Researcher: A tyrosine near the end of a helix marks this site on the bacterial toxin HicA. The binder is a nanobody, numbered sequentially along its chain.

Target: MRDADKILEQMRREPANVRFADLYKICEAYFGTPRQRGSSHAVFKTPWPGDPRINIQADKGKAKAYQVRQVLLALDKLERMHRER

Starting nanobody: QVQLVESGGGLVQAGDSLRLACAASGIDGHILAMGWFRQAPGKEREYIARIGFISGTTYYADSVKGRYTISRDNAKNTAYLQMNSLKPEDTANYYCAAYILSLVGGEPTYSAYWGQGTQVTVSS

The two are predicted to dock like this:
Amino acid sequence: MRDADKILEQMRREPANVRFADLYKICEAYFGTPRQRGSSHAVFKTPWPGDPRINIQADKGKAKAYQVRQVLLALDKLERMHRER
Amino acid sequence: QVQLVESGGGLVQAGDSLRLACAASGIDGHILAMGWFRQAPGKEREYIARIGFISGTTYYADSVKGRYTISRDNAKNTAYLQMNSLKPEDTANYYCAAYILSLVGGEPTYSAYWGQGTQVTVSS
Repeated sequence: MRDADKILEQMRREPANVRFADLYKICEAYFGTPRQRGSSHAVFKTPWPGDPRINIQADKGKAKAYQVRQVLLALDKLERMHRER
Repeated sequence: QVQLVESGGGLVQAGDSLRLACAASGIDGHILAMGWFRQAPGKEREYIARIGFISGTTYYADSVKGRYTISRDNAKNTAYLQMNSLKPEDTANYYCAAYILSLVGGEPTYSAYWGQGTQVTVSS
């Protein structure tokens, strides 16, 4: 809880200053084991078709800012998946 | 295994306030969102408020906007619904709902859970 909350706060406040390992932890915690991964990238499944997709890449140990923002959009969509009927 | 325990209902007069709580137990994963529906006798169920547990983003039905406030305490796996300026037409059974993520062998499962309901009665 505290670690994930701290990473999420960093992602919102400074998306250009997020460690790739931290972004990976968030993606794994909410979307499970990645469908593809290498030393500097990972692709995660989502429970929806299409966008936003979860593709993250490292640049000198940091995550790319636009991908951090895409993950935040995906998390927002995830918490809204349970719609009122 | 997962249980939602609702509290805070009762009988009040028009203009009064009540605060509902919904505490989740048996969680092996993450709460994604919690919210409330209500159902008055002879009416369809109405989804009235929701809060995301990741972002804190809220939703309110037009019928309760400005009078109800939803909040959360992630550490206690609890959401609260503050209901102000209550009207007789707010009389209903209020049901908590939660959307919860579990991981099994690295595979996510997303499930909805419901409380048993708590009665709110607002007299004239």

Modeller: That is the target's Tyr30, and the site extends to a second helix carrying Glu79 and His82. Every structure and binding effect here is computed, and nothing is measured.

Researcher: Each mutant is compared with the best design so far, the parent. What does R50L+L103Y+P108S do?

Modeller: It is expected to reduce affinity. In CDR2, Leu50 removes a like charge near the target's Arg80 and packs on Arg83. In CDR3, Tyr103 hydrogen-bonds to the target's Ala29 backbone, but Ser108 gives up proline's packing on Phe31, and the binder's Gly106 loses its backbone bond to the target's Thr33. Those losses may outweigh the gains.

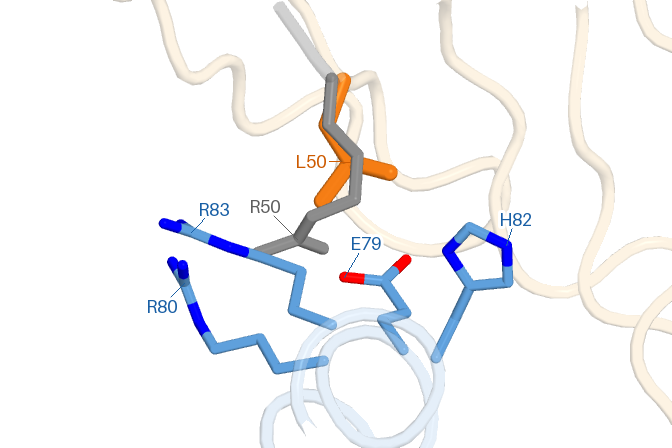
R50L beside the target's Arg80 and Arg83, with the old side chain gray, the new one orange and target residues blue. In every panel, a dashed line is a polar contact in that particular model; the description keeps to bonds found in a majority of the models.

Researcher: And A112D, in CDR3?

Modeller: This mutant is predicted to bind more tightly and becomes the parent. Alanine has no steady contact, whereas Asp112 packs on the target's Arg83 and hydrogen-bonds to its backbone. The binder's Phe37 also reaches Arg85. An acid plausibly suits this arginine-rich stretch.

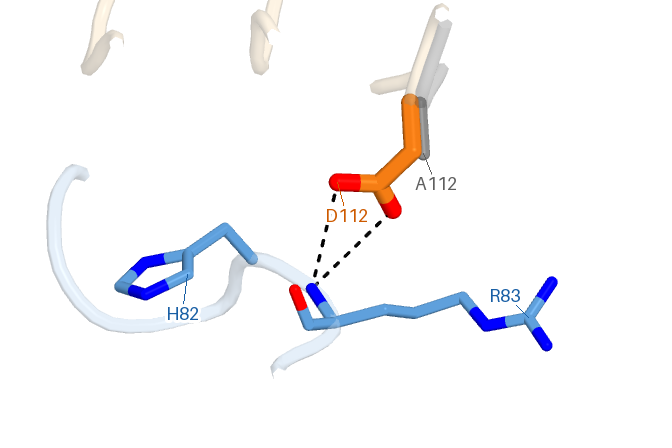
A112D with the target's His82 and Arg83.

Researcher: What about F53W+L101Q+Y110F?

Modeller: It is predicted to destabilize the complex greatly. Trp53 in CDR2 keeps the backbone bond to the target's Glu79, and Gln101 in CDR3 adds a bond to the Tyr30 backbone. Nearby, Phe110 still packs on the target's Pro47 and Leu78 but lacks the hydroxyl that bonds to that same backbone. The binder's framework Tyr47 also leaves His82. No single swap can be blamed.

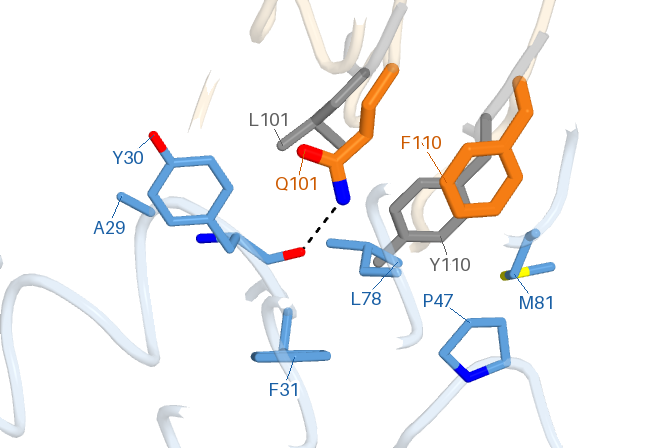
Y110F and L101Q with the target's Tyr30, Pro47 and Leu78.

Researcher: How does L32I+Y99L+L101V fare?

Modeller: It is expected to enhance affinity, so all three swaps join Asp112 in the parent. Ile32 in CDR1 keeps the target's Leu78 and Glu79 but releases Tyr30. In CDR3, Leu99 still packs on Met81 and His82, and Val101 on Tyr30. The binder's Ala33 and the backbone of its Ala97 now meet His82, although Phe37 loses its contacts. Together, the compact side chains may let the helix settle closer.

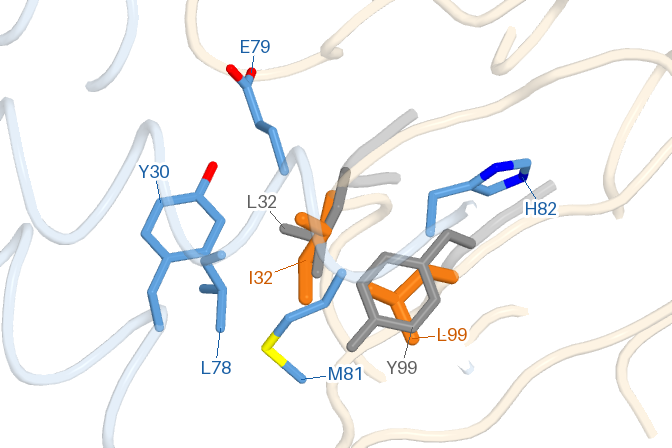
Y99L and L32I with the target's Leu78, Glu79, Met81 and His82.

Researcher: What happens with I54D+G56E+V101F?

Modeller: Binding is predicted to be far weaker, with no reliable pose. In the parent, Ile54 of CDR2 lies against the target's Leu8, Tyr30, Leu75 and Glu79, and Gly56 grazes Glu79. Two new acids could repel that glutamate, and Phe101 might crowd Tyr30.

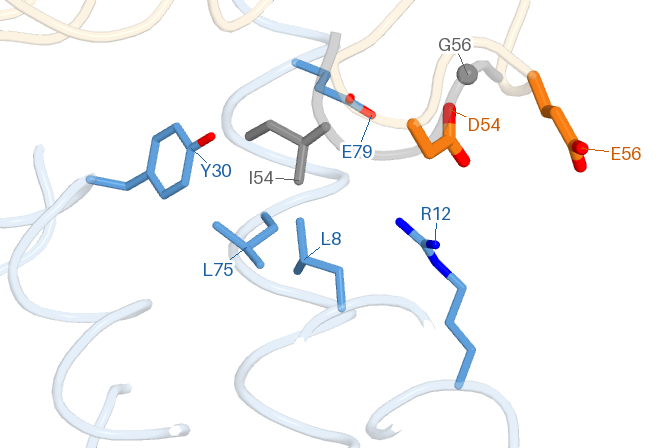
I54D and G56E, laid onto the parent's pose, near the target's Leu8, Leu75 and Glu79.

Researcher: And G52N, in CDR2?

Modeller: A large reduction in affinity is expected. Glycine only brushes the target's Glu79, while asparagine hydrogen-bonds to it, but the binder's Ala33 and Tyr47 both lose His82. Making room for a side chain probably displaces the helix.

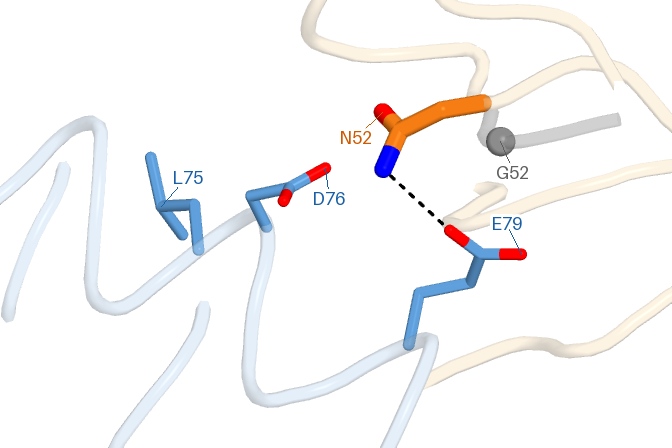
G52N with the target's Leu75, Asp76 and Glu79.

Researcher: What of I54K+L99Q+L103K?

Modeller: It is predicted to destabilize the complex severely, and no dependable pose emerges. Lys54 brings charge to the target's leucine patch near Arg12, and Gln99 replaces nonpolar packing on Met81 and His82. Either could be costly, and Lys103, at the interface's edge, cannot be cleared.

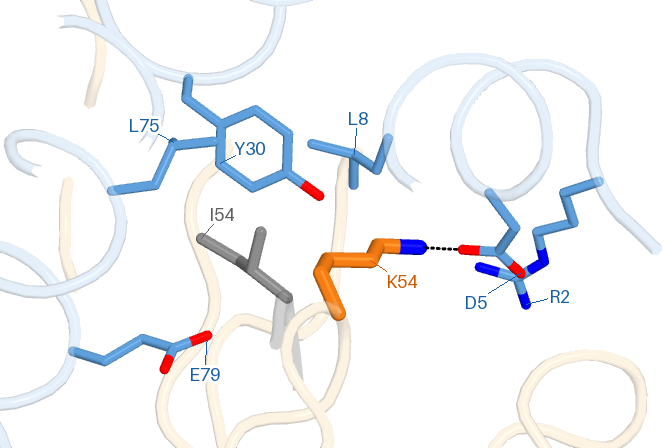
I54K with the target's Leu8, Tyr30, Leu75 and Glu79.

Researcher: What does Y110N do?

Modeller: This mutant is predicted to bind much more weakly. Tyrosine packs on the target's Pro47 and Leu78 while bonding to the Tyr30 backbone. Asparagine, apparently too short for either job, only skims Leu78. The binder's Tyr47 and Ala97 lose their bonds to His82 too.

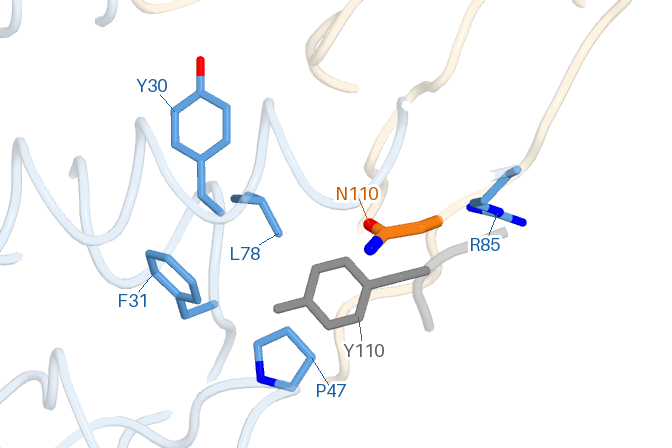
Y110N with the target's Tyr30, Pro47 and Leu78.

Researcher: How about G56A+A97I+P108A?

Modeller: Affinity is expected to fall. Ala56 still grazes the target's Glu79 and Ala108 still packs on Phe31, but Ile97 forfeits the backbone bond to His82. The binder's Ala33 and Tyr47 also lose contacts there, which new ones to the target's Asp5, Met81 and Arg85 seemingly cannot offset.

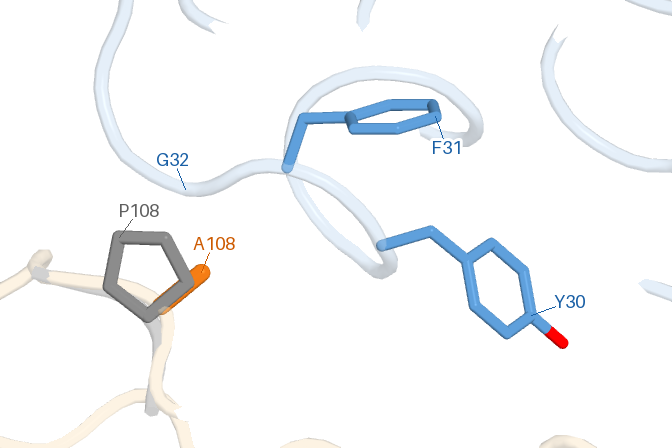
P108A with the target's Tyr30, Phe31 and Gly32.

Researcher: And A33L, in CDR1?

Modeller: It is predicted to destabilize the complex. Leucine keeps alanine's contact with the target's His82 and adds Glu79, yet the binder's Tyr47 and Ala97 stop hydrogen-bonding to His82. The extra bulk may nudge the histidine out of place.

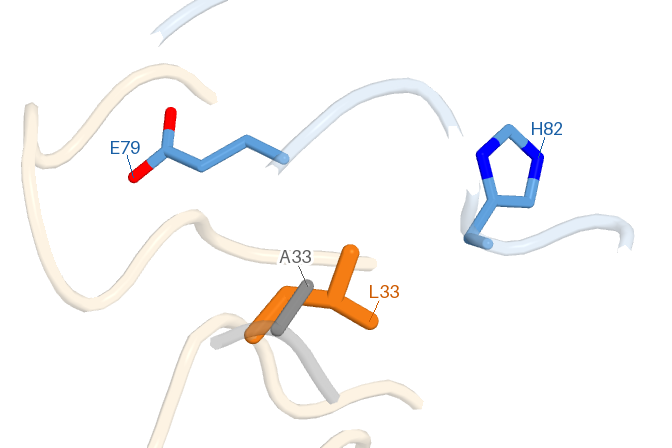
A33L with the target's Glu79 and His82.

Researcher: What comes of R50G+G56I+V101L?

Modeller: Weaker binding is predicted. The parent's Arg50 packs on the target's His82; glycine loses that contact, and the bond from the binder's Tyr47 goes too. Ile56 finds no steady partner and Leu101 packs on Tyr30 as valine does, so the loss around His82 is a plausible cause.

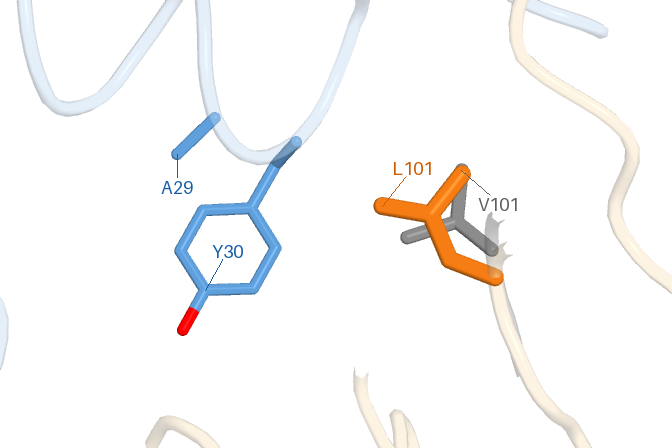
V101L with the target's Ala29 and Tyr30.

Researcher: What about I54S?

Modeller: Affinity is expected to stay about the same, and the parent stands. Serine stops packing on the target's Tyr30, Leu75 and Glu79 but keeps Leu8 and the backbone bonds to Arg12 and Glu79. Its hydroxyl adds a bond to Glu79, perhaps compensating, though the binder's Phe53 loses one. A large nonpolar side chain seems optional here.

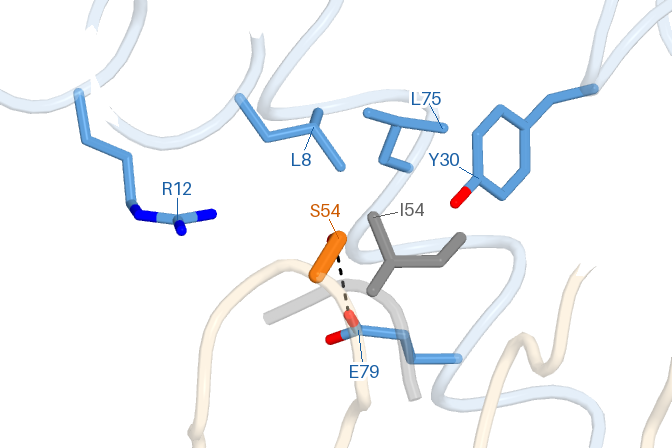
I54S with the target's Leu8, Arg12, Leu75 and Glu79.

Researcher: And L103Y by itself?

Modeller: It is expected to reduce affinity. Leucine hardly meets the target, whereas tyrosine packs on its Gly32 and bonds to the backbone of Glu28, Ala29 and Tyr30. The binder's Val101 loses Tyr30, but the contacts don't fully explain the result.

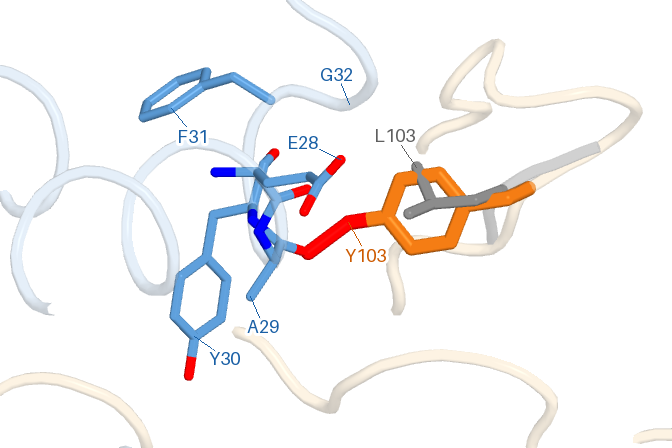
L103Y with the target's Glu28, Ala29, Tyr30 and Gly32.

Researcher: How does Y110T compare?

Modeller: Much weaker binding is predicted. Threonine touches the target's His82 instead of Tyr30, Pro47 and Leu78, and the binder's Ala33 and Tyr47 lose that histidine. As with asparagine, a small hydroxyl or amide side chain seems unable to span the gap that tyrosine fills.

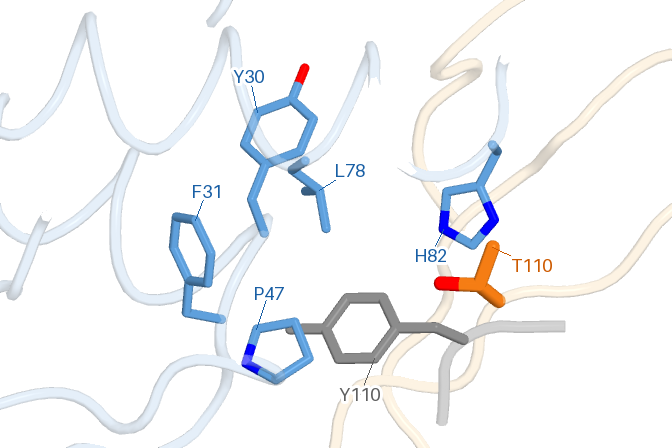
Y110T with the target's Tyr30, Pro47, Leu78 and His82.

Researcher: What does I32L+L103P+Y110F give?

Modeller: It is predicted to destabilize the complex markedly. Leu32 trades the target's Glu79 for Tyr30, and Pro103 makes no lasting contact. Phe110 keeps Leu78 and reaches His82 but loses Pro47 and the Tyr30 backbone bond. Both Phe110 mutants suffer, suggesting that the hydroxyl matters, though neither isolates it.

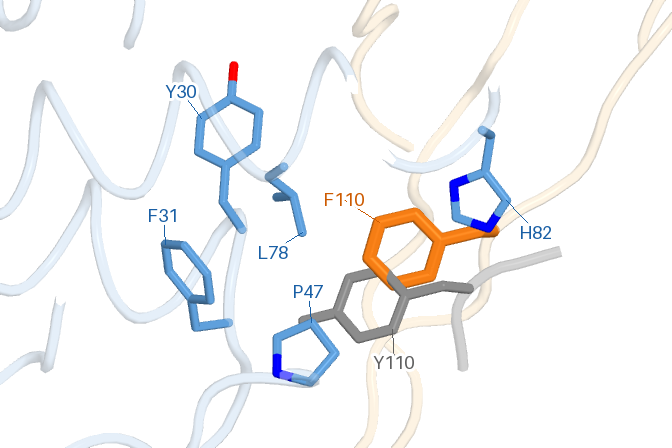
Y110F with the target's Tyr30, Pro47, Leu78 and His82.

Researcher: And I31K+R50Q+L99G?

Modeller: Affinity is expected to drop sharply, and the binder shifts position. Lys31 in CDR1 loses a faint contact with the target's Tyr30, Gln50 leaves His82 to graze Arg80, and Gly99 abandons Met81 and His82. The binder's Tyr47 and Ala97 also release the histidine, so its pocket appears to come apart.

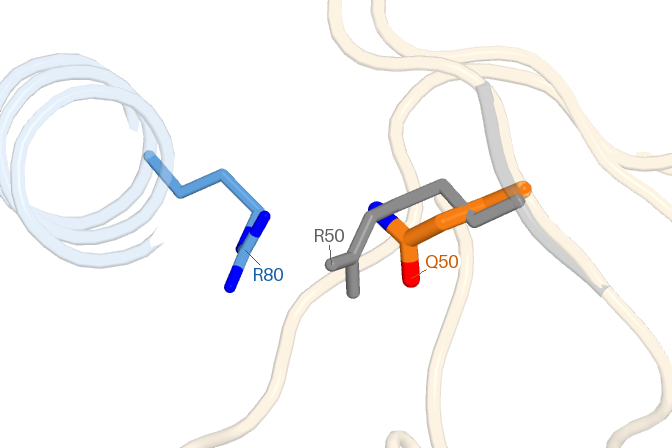
R50Q, with the parent laid onto the new pose, beside the target's Arg80.

Researcher: What about P108D?

Modeller: This mutant is predicted to bind far more weakly. Aspartate still packs on the target's Phe31 and adds a bond to the Gly32 backbone, but the binder's Gly106 no longer pairs with Thr33. Proline's rigid ring may hold CDR3 in a suitable shape.

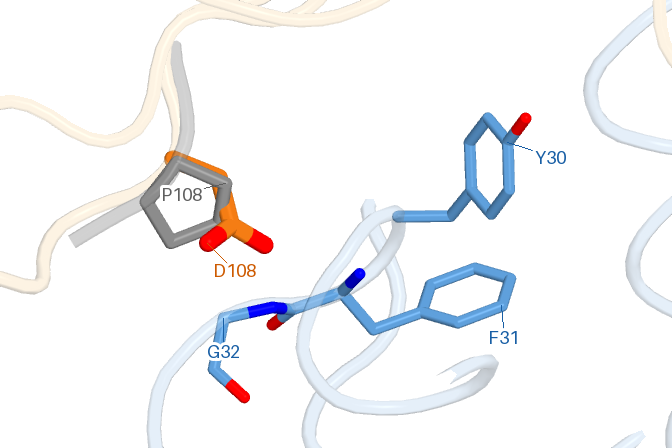
P108D with the target's Phe31 and Gly32.

Researcher: And S55R+A97T+P108W?

Modeller: It is expected to reduce affinity substantially. In CDR2, Arg55 forms a salt bridge with the target's Asp76, but drops serine's side-chain bond to Glu79 and approaches the like charge of Arg12. Thr97 packs on His82 without the backbone bond. Trp108 covers Phe31 and Gly32, yet the binder's Gly106 again loses Thr33. The swaps' shares cannot be separated.

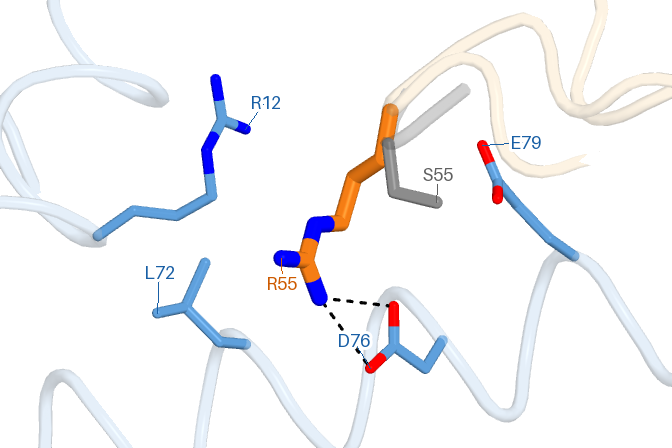
S55R with the target's Arg12, Asp76 and Glu79.

Researcher: Which design is best overall?

Modeller: The one carrying L32I+Y99L+L101V+A112D, which has a confidently modelled interface and is predicted to bind far more tightly than the start.

Final nanobody: QVQLVESGGGLVQAGDSLRLACAASGIDGHIIAMGWFRQAPGKEREYIARIGFISGTTYYADSVKGRYTISRDNAKNTAYLQMNSLKPEDTANYYCAALIVSLVGGEPTYSDYWGQGTQVTVSS

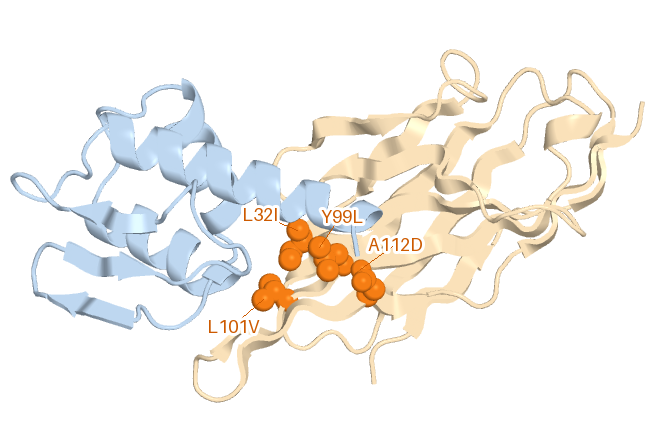
The final complex, target pale blue and binder pale orange, with changed side chains as orange spheres.

Researcher: So what does this target want?

Modeller: The predictions favor tyrosine at binder position 110, bridging the target's Tyr30 backbone, Pro47 and Leu78, and proline at 108 against Phe31. They favor enclosing the target's His82 with the binder's small Ala33 and Ala97, hydrogen-bonding Tyr47, and the side chains of Arg50 and Leu99. Compact nonpolar residues at 32, 99 and 101 work as a set, and aspartate at 112 suits the target's nearby arginines.

In CDR2, they favor glycine at 52, isoleucine or serine at 54, and serine at 55, preserving hydrogen bonds to the target's Glu79. They argue against bulk at 33, tyrosine at 103 and, less certainly, charge at 54, and against new contacts that cost the hold on the target's His82 or Thr33.